# Fitting a helical minibinder against the loops of an oxidoreductase

How does a bundle of helices grip a surface made mostly of loops? This site, on an NADPH-dependent oxidoreductase from Arachnia propionica, mixes greasy side chains with positive charges and exposed backbone, so a binder has to cover the nonpolar parts without stranding the polar ones. All structures and binding effects here are computed predictions rather than bench measurements.

Target sequence: MRIGIIEGATRPGSNTSVVTRWVLEQVPEGVEVVHLPLTEHVLPLFNWEKHPMAAGRQYPTEAIQAWADAVNDCDGFVFVVPEYNHGIPGGLKNAIDWLGSELWGKASAFVGVGADSGVRAVEQLRLVLANFNQYSIRSQVSLSIFRDIADGAVQASDQKSKDLAGLFEELTATVAKLKG

Starting binder, 69 residues in three helices: SRYLREMIDKAAEMFAKVDASLDGDASPEERRAALREGQEPLIAEFRGDPKYSDRAIEEVKLMFKIALQ

Folding the sequences together gives this model.
């Protein structure tokens, strides 16, 4: 199975990059991952006349096509999500707005990061992904920039590391069920 | 269902084929009508094959409903 680790920050050098590195270091054995940083997938603001759910996976630019193909190749996702103004980053919403069947019926998990651990952004993203009939897992990891990040690194408690291991365990089990 | 991804892939193929068959000046309404017509034989194909569960067919139908907005 292939899991996309979506780095949801739209600016370089963010705490989201630090958290994403921590997630990537703890990928379970036998799970293939791809790192999908939004800073490397620069998309126009969604302005297309076609509904992406009916796009047939054919998109108007190479940048959009590459993003859609990378997402389509994943069986499930971990979204590492900062909270921008009590919501998800506008660039993350826009990247999702370009997609259709690439997300449909897949599994997702969430790692929130922020001053209040990104919990509002994670709840908003769960609502967004519900439109794609996704299997969003109950478990999540929530990291405070004040308590859980120091000196450019996640200073994870044993409990946060166990929570992340449990998140991957639940996500991979859900993906396995969906694949049969 | 392990066949759901296959069904979604077939739906994406159908959308691409409909777009390839349309006039370059087709209206959004004409495109939606063509997509609606294209989905019916595909759903019938799924119903005719016992490997496709009723639940998986309903998930594909939900995707079609969203696609035709």
């Amino acid at each position: 199975m292939r899991i996309g680790i979506i780095e949801g920050a739209t600016r370089p050098g963010s705490n989201t990059s630090v958290v994403t590195r921590w997630v990537l270091e703890q990928v379970p054995e036998g799970v293939e991952v791809v790192h999908l940083p939004l800073t490397e997938h620069v998309l126009p603001l969604f302005n297309w006349e076609k509904h992406p759910m009916a796009a047939g996976r054919q998109y108007p630019t190479e940048a959009i096509q590459a993003w859609a193909d990378a997402v389509n190749d994943c069986d499930g996702f971990v979204f590492v999500v900062p909270e921008y103004n009590h919501g998800i980053p506008g660039g993350l919403k826009n990247a999702i707005d370009w997609l259709g069947s690439e997300l449909w019926g897949k599994a997702s998990a969430f790692v929130g990061v922020g001053a209040d651990s990104g919990v509002r952004a994670v709840e908003q993203l769960r609502l967004v992904l519900a439109n794609f009939n996704q299997y969003s897992i109950r478990s999540q990891v929530s990291l405070s920039i004040f308590r859980d990040i120091a000196d450019g690194a996640v200073q994870a408690s044993d409990q946060k590391s166990k929570d992340l291991a449990g998140l991957f365990e639940e996500l991979t089990a859900t993906v396995a069920k969906l694949k049969g | 269902s392990r066949y759901l991804r296959e069904m979604i892939d077939k739906a994406a193929e159908m959308f691409a084929k409909v777009d390839a068959s349309l006039d370059g000046d087709a209206s959004p309404e004409e495109r939606r009508a063509a997509l609606r017509e294209g989905q019916e034989p595909l759903i019938a194909e799924f119903r005719g094959d016992p490997k496709y569960s009723d639940r998986a067919i309903e998930e594909v139908k939900l995707m079609f409903k969203i696609a035709l907005q």

Helices 1 and 3 supply most of the starting contacts. Each variant is built from, and compared with, the working design, meaning the best one so far.

## R5K, R55P and L62I

Binder Arg5 hydrogen-bonds to the target backbone at Ser101 and Trp104, close to the like charges of Arg57 and Lys106. Binder Arg55 bonds to target Tyr135, and binder Leu62 rests on target Trp104.

The variant is predicted to keep about the same affinity, and the working design stands. Lys5 and Pro55 find no lasting partners, while Ile62 preserves its contact. Binder Glu59 newly engages target Trp104, perhaps offsetting the losses.

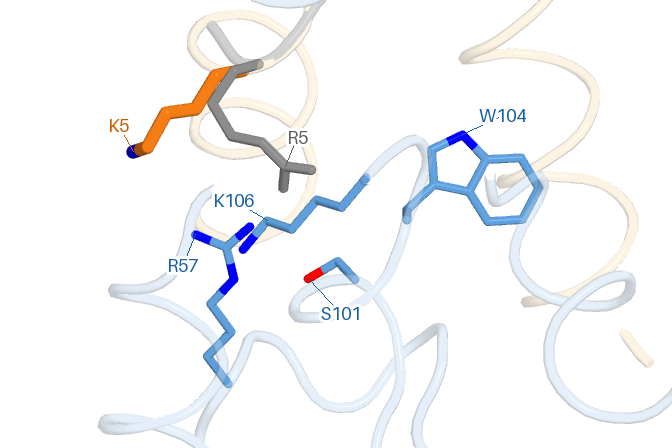
R5K near target Arg57, Ser101, Trp104 and Lys106, with the old side chain gray, the new one orange and target residues blue. Dashes in these pictures mark polar contacts in a single prediction; the description keeps to bonds found in a majority of the models.

## R31F and I66F

Binder Arg31 lies against target Lys50 and bonds to the backbone of Ala54. Binder Ile66 sits on target Met53 and Trp104.

Predicted affinity drops sharply. Phe31 only grazes the target, while Phe66 keeps both partners. The lost hydrogen bond or an awkward ring at 66 could be responsible.

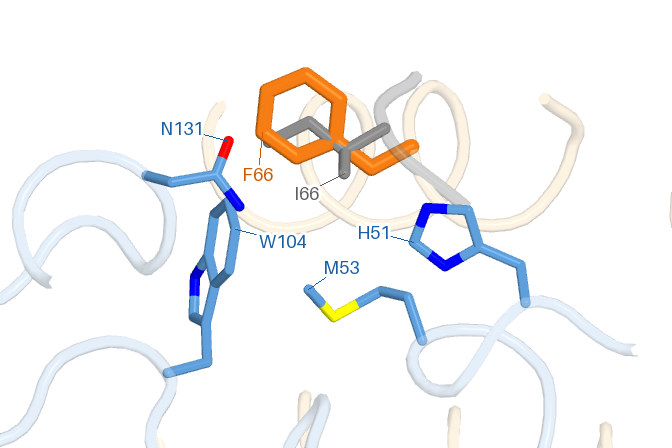
I66F with target His51, Met53, Trp104 and Asn131.

## R2Q, A12E and R31K

Binder Arg2 touches target Gly180, binder Ala12 lies against target Gly56 and Arg57, and binder Arg31 reaches target Lys50 and Ala54.

The computed verdict is weaker binding. Glu12 adds hydrogen bonds to the target's 56–57 backbone and Ser101, but Gln2 and Lys31 hardly make contact. The new bonds apparently fail to cover the costs.

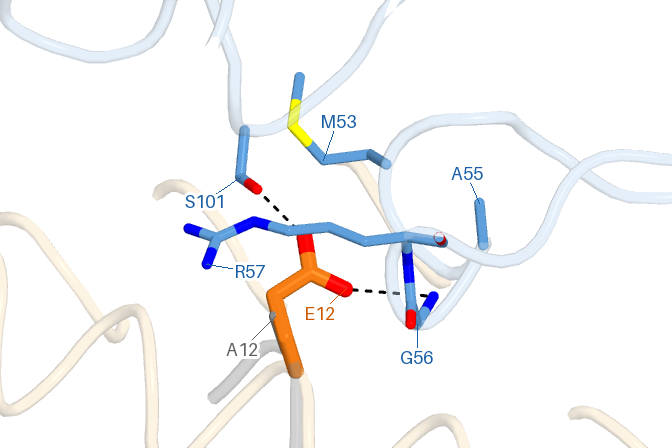
A12E with target Met53, Ala55, Gly56, Arg57 and Ser101.

## D19Q

Binder Asp19 forms a salt bridge with target Lys50.

With glutamine introduced, predicted affinity rises, and this becomes the working design. Gln19 lies along Lys50 and takes over the bond to the target's Ala54 backbone from binder Arg31. Binder Ala16 and Leu35 also come into contact with target Gly56 and Ala54, respectively. An amide can donate a hydrogen bond where a carboxylate cannot, which plausibly seats this loop better.

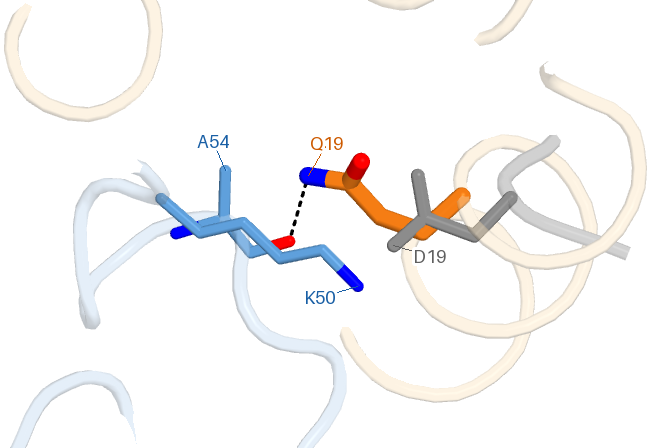
D19Q with target Lys50 and Ala54.

## A12N, F15A and E59F

Binder Ala12 meets target Gly56 and Arg57, binder Phe15 covers target Met53 and Ala54, and binder Glu59 bonds to target Asn133.

According to the prediction, the binder holds the target less well. Asn12 gains a bond to target Ser101, but Ala15 scarcely reaches the surface and Phe59 trades its hydrogen bond for packing. The salt bridge from binder Asp9 to target Arg57 also goes, leaving several possible causes.

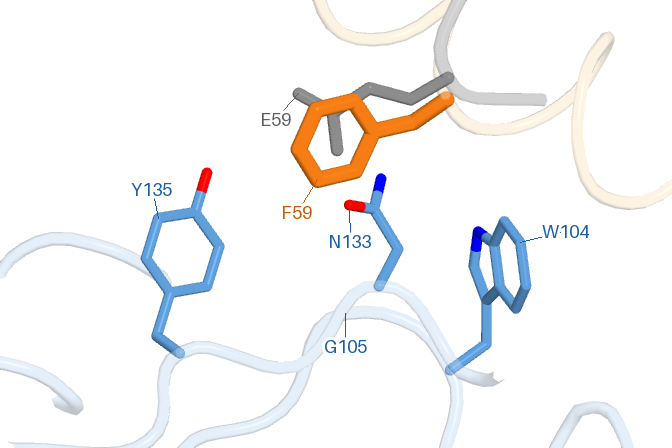
E59F with target Trp104, Gly105, Asn133 and Tyr135.

## F15Y and A56D

Binder Phe15 contacts target Met53 and Ala54, whereas binder Ala56 has no consistent partner.

The calculation returns a gain, and both edits are carried forward. Tyr15 touches only Ala54, Asp56 stays off the target, and binder Glu59 picks up target Trp104. Added negative charge might suit this basic site, but the contacts do not settle which edit helps.

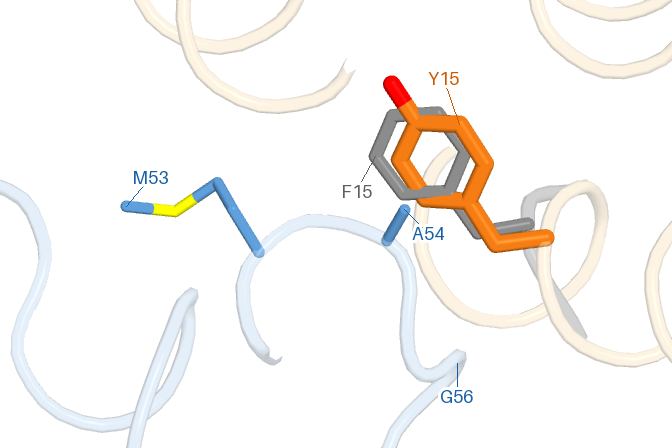
F15Y with target Met53, Ala54 and Gly56.

## D9L and A67D

Binder Asp9 pairs with target Arg57, and binder Ala67 nestles against target Met53 and Ala54.

This variant is expected to lose much of its affinity. No reliable bound arrangement emerges, so new contacts cannot be read. Removing a salt bridge and pushing a charge into a nonpolar contact are both plausible causes.

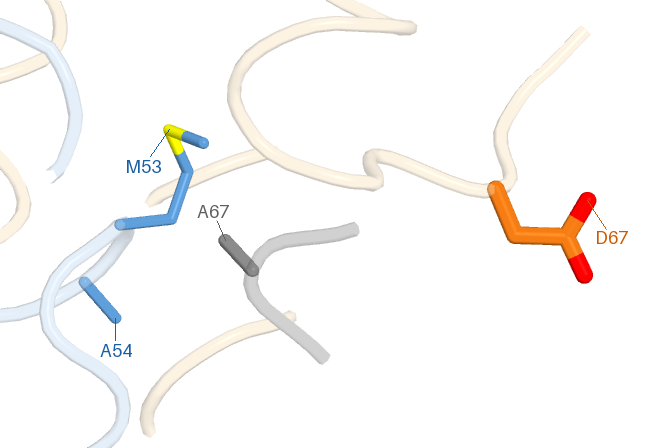
A67D, with the variant superposed on the earlier design's pose, beside target Met53 and Ala54.

## Y15L, Q19E and A67S

All three binder residues meet target Ala54: Tyr15 and Ala67 by packing, Gln19 through a backbone hydrogen bond.

As a result of these edits, modelled affinity decreases. Leu15 and Ser67 keep their partners, while Glu19 regains the salt bridge to target Lys50 and loses the backbone bond. That fits a preference for an amide at 19, though the other edits may contribute.

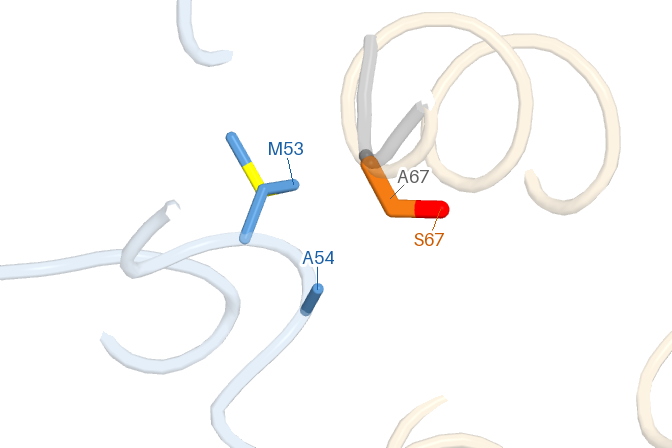
A67S with target Met53 and Ala54.

## R5N and Y15F

Binder Arg5 bonds to the target backbone at Ser101 and Trp104, and binder Tyr15 rests on target Ala54.

Predicted binding worsens. Asn5 makes no lasting contact, and Phe15 recovers target Met53. Lys5 lost the same bonds in a neutral variant, so the cost may lie in removing the positive charge or in reversing F15Y.

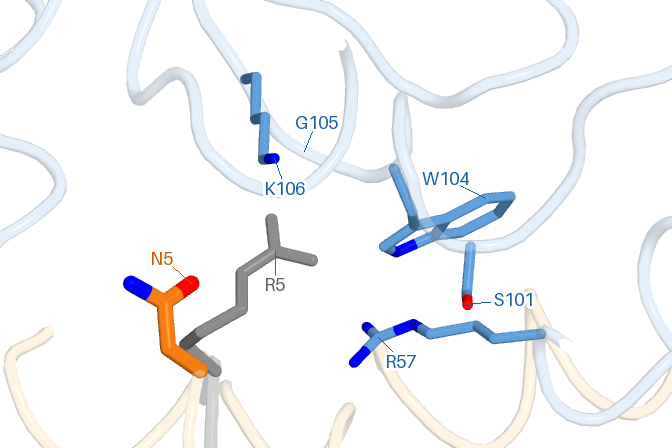
R5N with target Arg57, Ser101, Trp104, Gly105 and Lys106.

## M63E and A67N

Binder Met63 spans target Met53 and Trp104, and binder Ala67 meets target Met53 and Ala54.

With both edits in place, computed affinity falls steeply, and the binder cannot be placed with confidence. Polar groups here would probably shed water without finding partners to replace it.

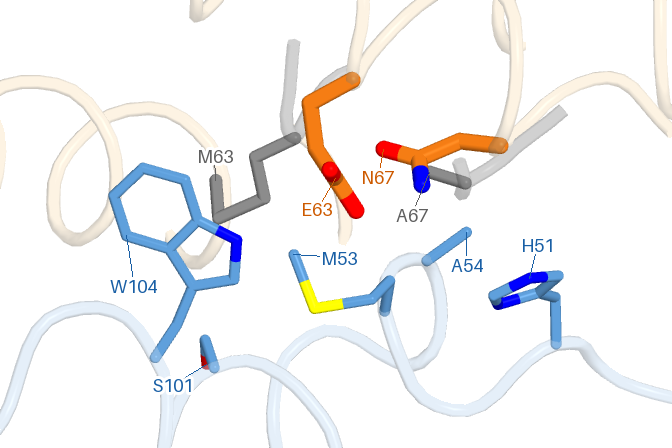
A67N and M63E with target His51, Met53, Ala54, Ser101 and Trp104.

## A12D

The methyl of binder Ala12 lies against target Gly56 and Arg57.

The prediction leaves the binder neither better nor worse, so alanine stays. Asp12 gains a salt bridge to target Arg57 and a hydrogen bond to Ser101, while binder Arg5 and Met63 lose packing on target Lys106 and Met53, respectively. These shifts, and the cost of desolvating a carboxylate, may cancel the benefit.

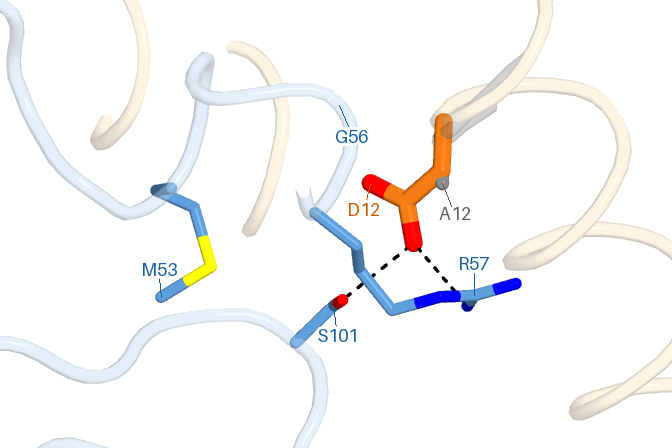
A12D with target Met53, Gly56, Arg57 and Ser101.

## I8Y and I66W

Binder Ile8 and Ile66 both touch target Trp104, and Ile66 also reaches Met53.

The computed result is a large loss. Both rings contact Trp104, but Trp66 misses Met53, and binder Arg5 and Glu59 each lose a hydrogen bond. The added bulk probably disturbs the fit around the target's tryptophan.

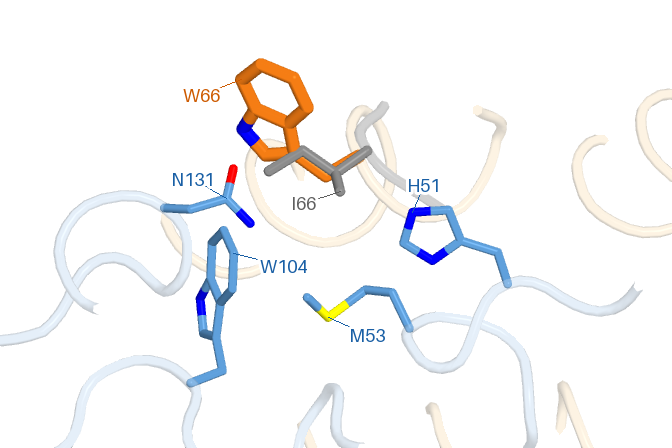
I66W with target His51, Met53, Trp104 and Asn131.

## R2K, R5Y and L35F

Binder Arg2 brushes target Leu178 and Lys179, binder Arg5 bonds to the target backbone at Ser101 and Trp104, and binder Leu35 touches target Ala54.

The variant is predicted to lose affinity. Lys2 makes a backbone bond with target Lys179, Phe35 keeps its contact, and Tyr5 shifts to target Gly105, Leu178 and Lys179. Replacing the basic residue at 5 is again a suspect, but is not isolated.

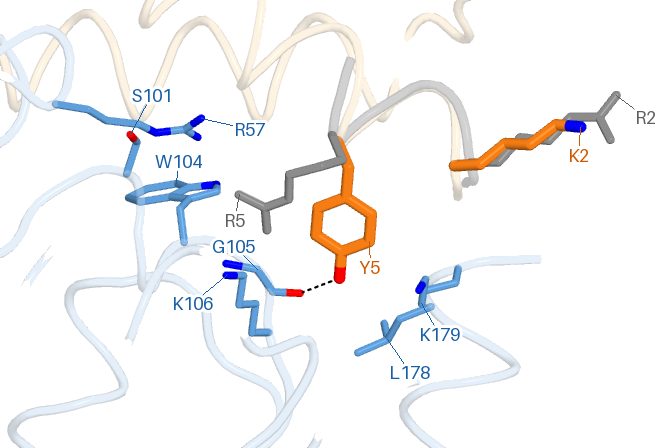
R5Y and R2K with target Arg57, Ser101, Trp104, Gly105, Lys106, Leu178 and Lys179.

## Y15M and E59F

Binder Tyr15 sits on target Ala54, and binder Glu59 hydrogen-bonds to target Trp104 and Asn133.

Modelled affinity decreases greatly. Met15 still touches Ala54, while Phe59 packs broadly and bonds to Trp104 through backbone, but loses the Asn133 bond. Both Phe59 variants fare poorly, suggesting a polar preference, although both also remove the ring at 15.

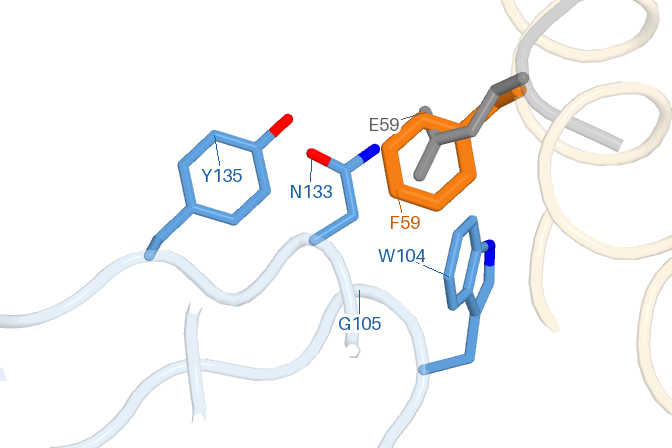
E59F with target Trp104, Gly105, Asn133 and Tyr135.

## A12W

Binder Ala12 tucks against target Gly56 and Arg57.

The predicted verdict is much weaker binding. Trp12 keeps those partners, reaches target Asn72 and bonds to Ser101. The extra contacts probably reflect an indole crowded into a space suited to something small.

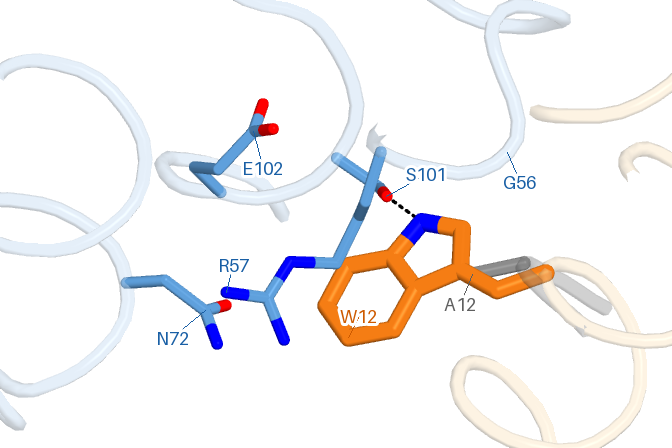
A12W with target Gly56, Arg57, Asn72, Ser101 and Glu102.

## A26V, E37A and E59N

Binder Ala26, in a loop, and Glu37, on helix 2, have no regular target contacts. Binder Glu59 bonds to target Trp104 and Asn133.

With these edits, predicted affinity rises, and all three join the working design. Asn59 keeps both hydrogen bonds, Val26 and Ala37 remain off the target, and binder Arg2, Arg31 and Met63 add contacts. A neutral amide may make those bonds at a lower desolvation cost, but the distant edits could matter too.

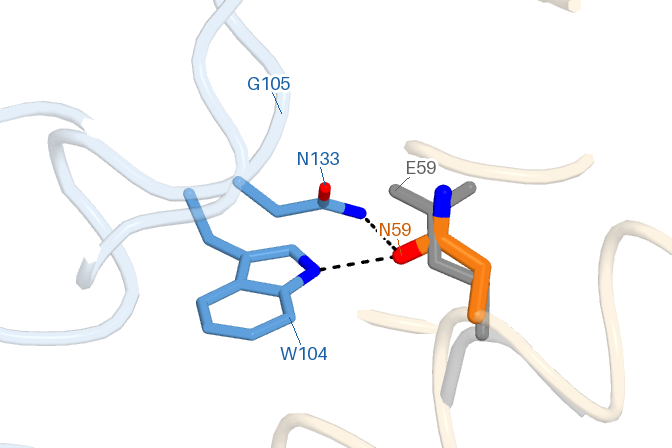
E59N with target Trp104, Gly105 and Asn133.

## A12H

Binder Ala12 still faces target Gly56 and Arg57.

According to the prediction, histidine greatly weakens the hold. His12 bonds to target Arg57 and Ser101, but binder Arg2, Ile8 and Ala16 all lose contacts. As with tryptophan, a ring seems too bulky here.

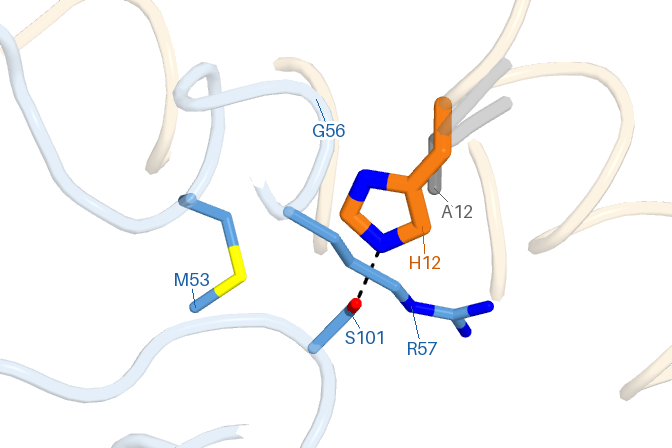
A12H with target Met53, Gly56, Arg57 and Ser101.

## The final design

The best design carries F15Y, D19Q, A26V, E37A, A56D and E59N. It is predicted to bind far better than the start, with a confidently modelled interface.

Final sequence: SRYLREMIDKAAEMYAKVQASLDGDVSPEERRAALRAGQEPLIAEFRGDPKYSDRDIENVKLMFKIALQ

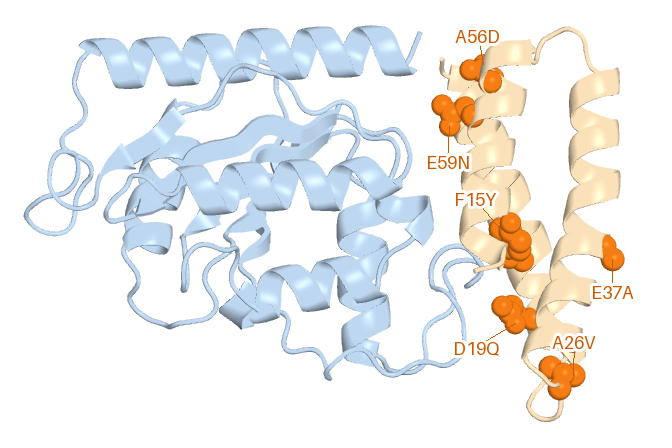
The whole final complex, with the target pale blue, the binder pale orange and side chains that differ from the start as orange spheres.

## What this target wants

The predictions favor a nonpolar core over target Met53, Ala54 and Trp104, supplied by binder Ile8, Leu62, Met63, Ile66 and Ala67, with tyrosine alongside at 15. Variants with rings at 8 or 66, or polar groups at 63 or 67, all lose ground, though always with other edits present. Binder position 12 should stay small: alanine and aspartate fare alike, while tryptophan and histidine each cause a large predicted loss.

Around that core, the clearest preference is glutamine at binder 19, bonding to the target's Ala54 backbone. More tentatively, the predictions favor asparagine at 59 for target Trp104 and Asn133, a basic residue at 5, Asp9 opposite target Arg57, and Arg31 left in place. Adding bulk or salt bridges simply to make more contacts is not rewarded; side chains that fit the space and satisfy nearby polar groups do better in these models.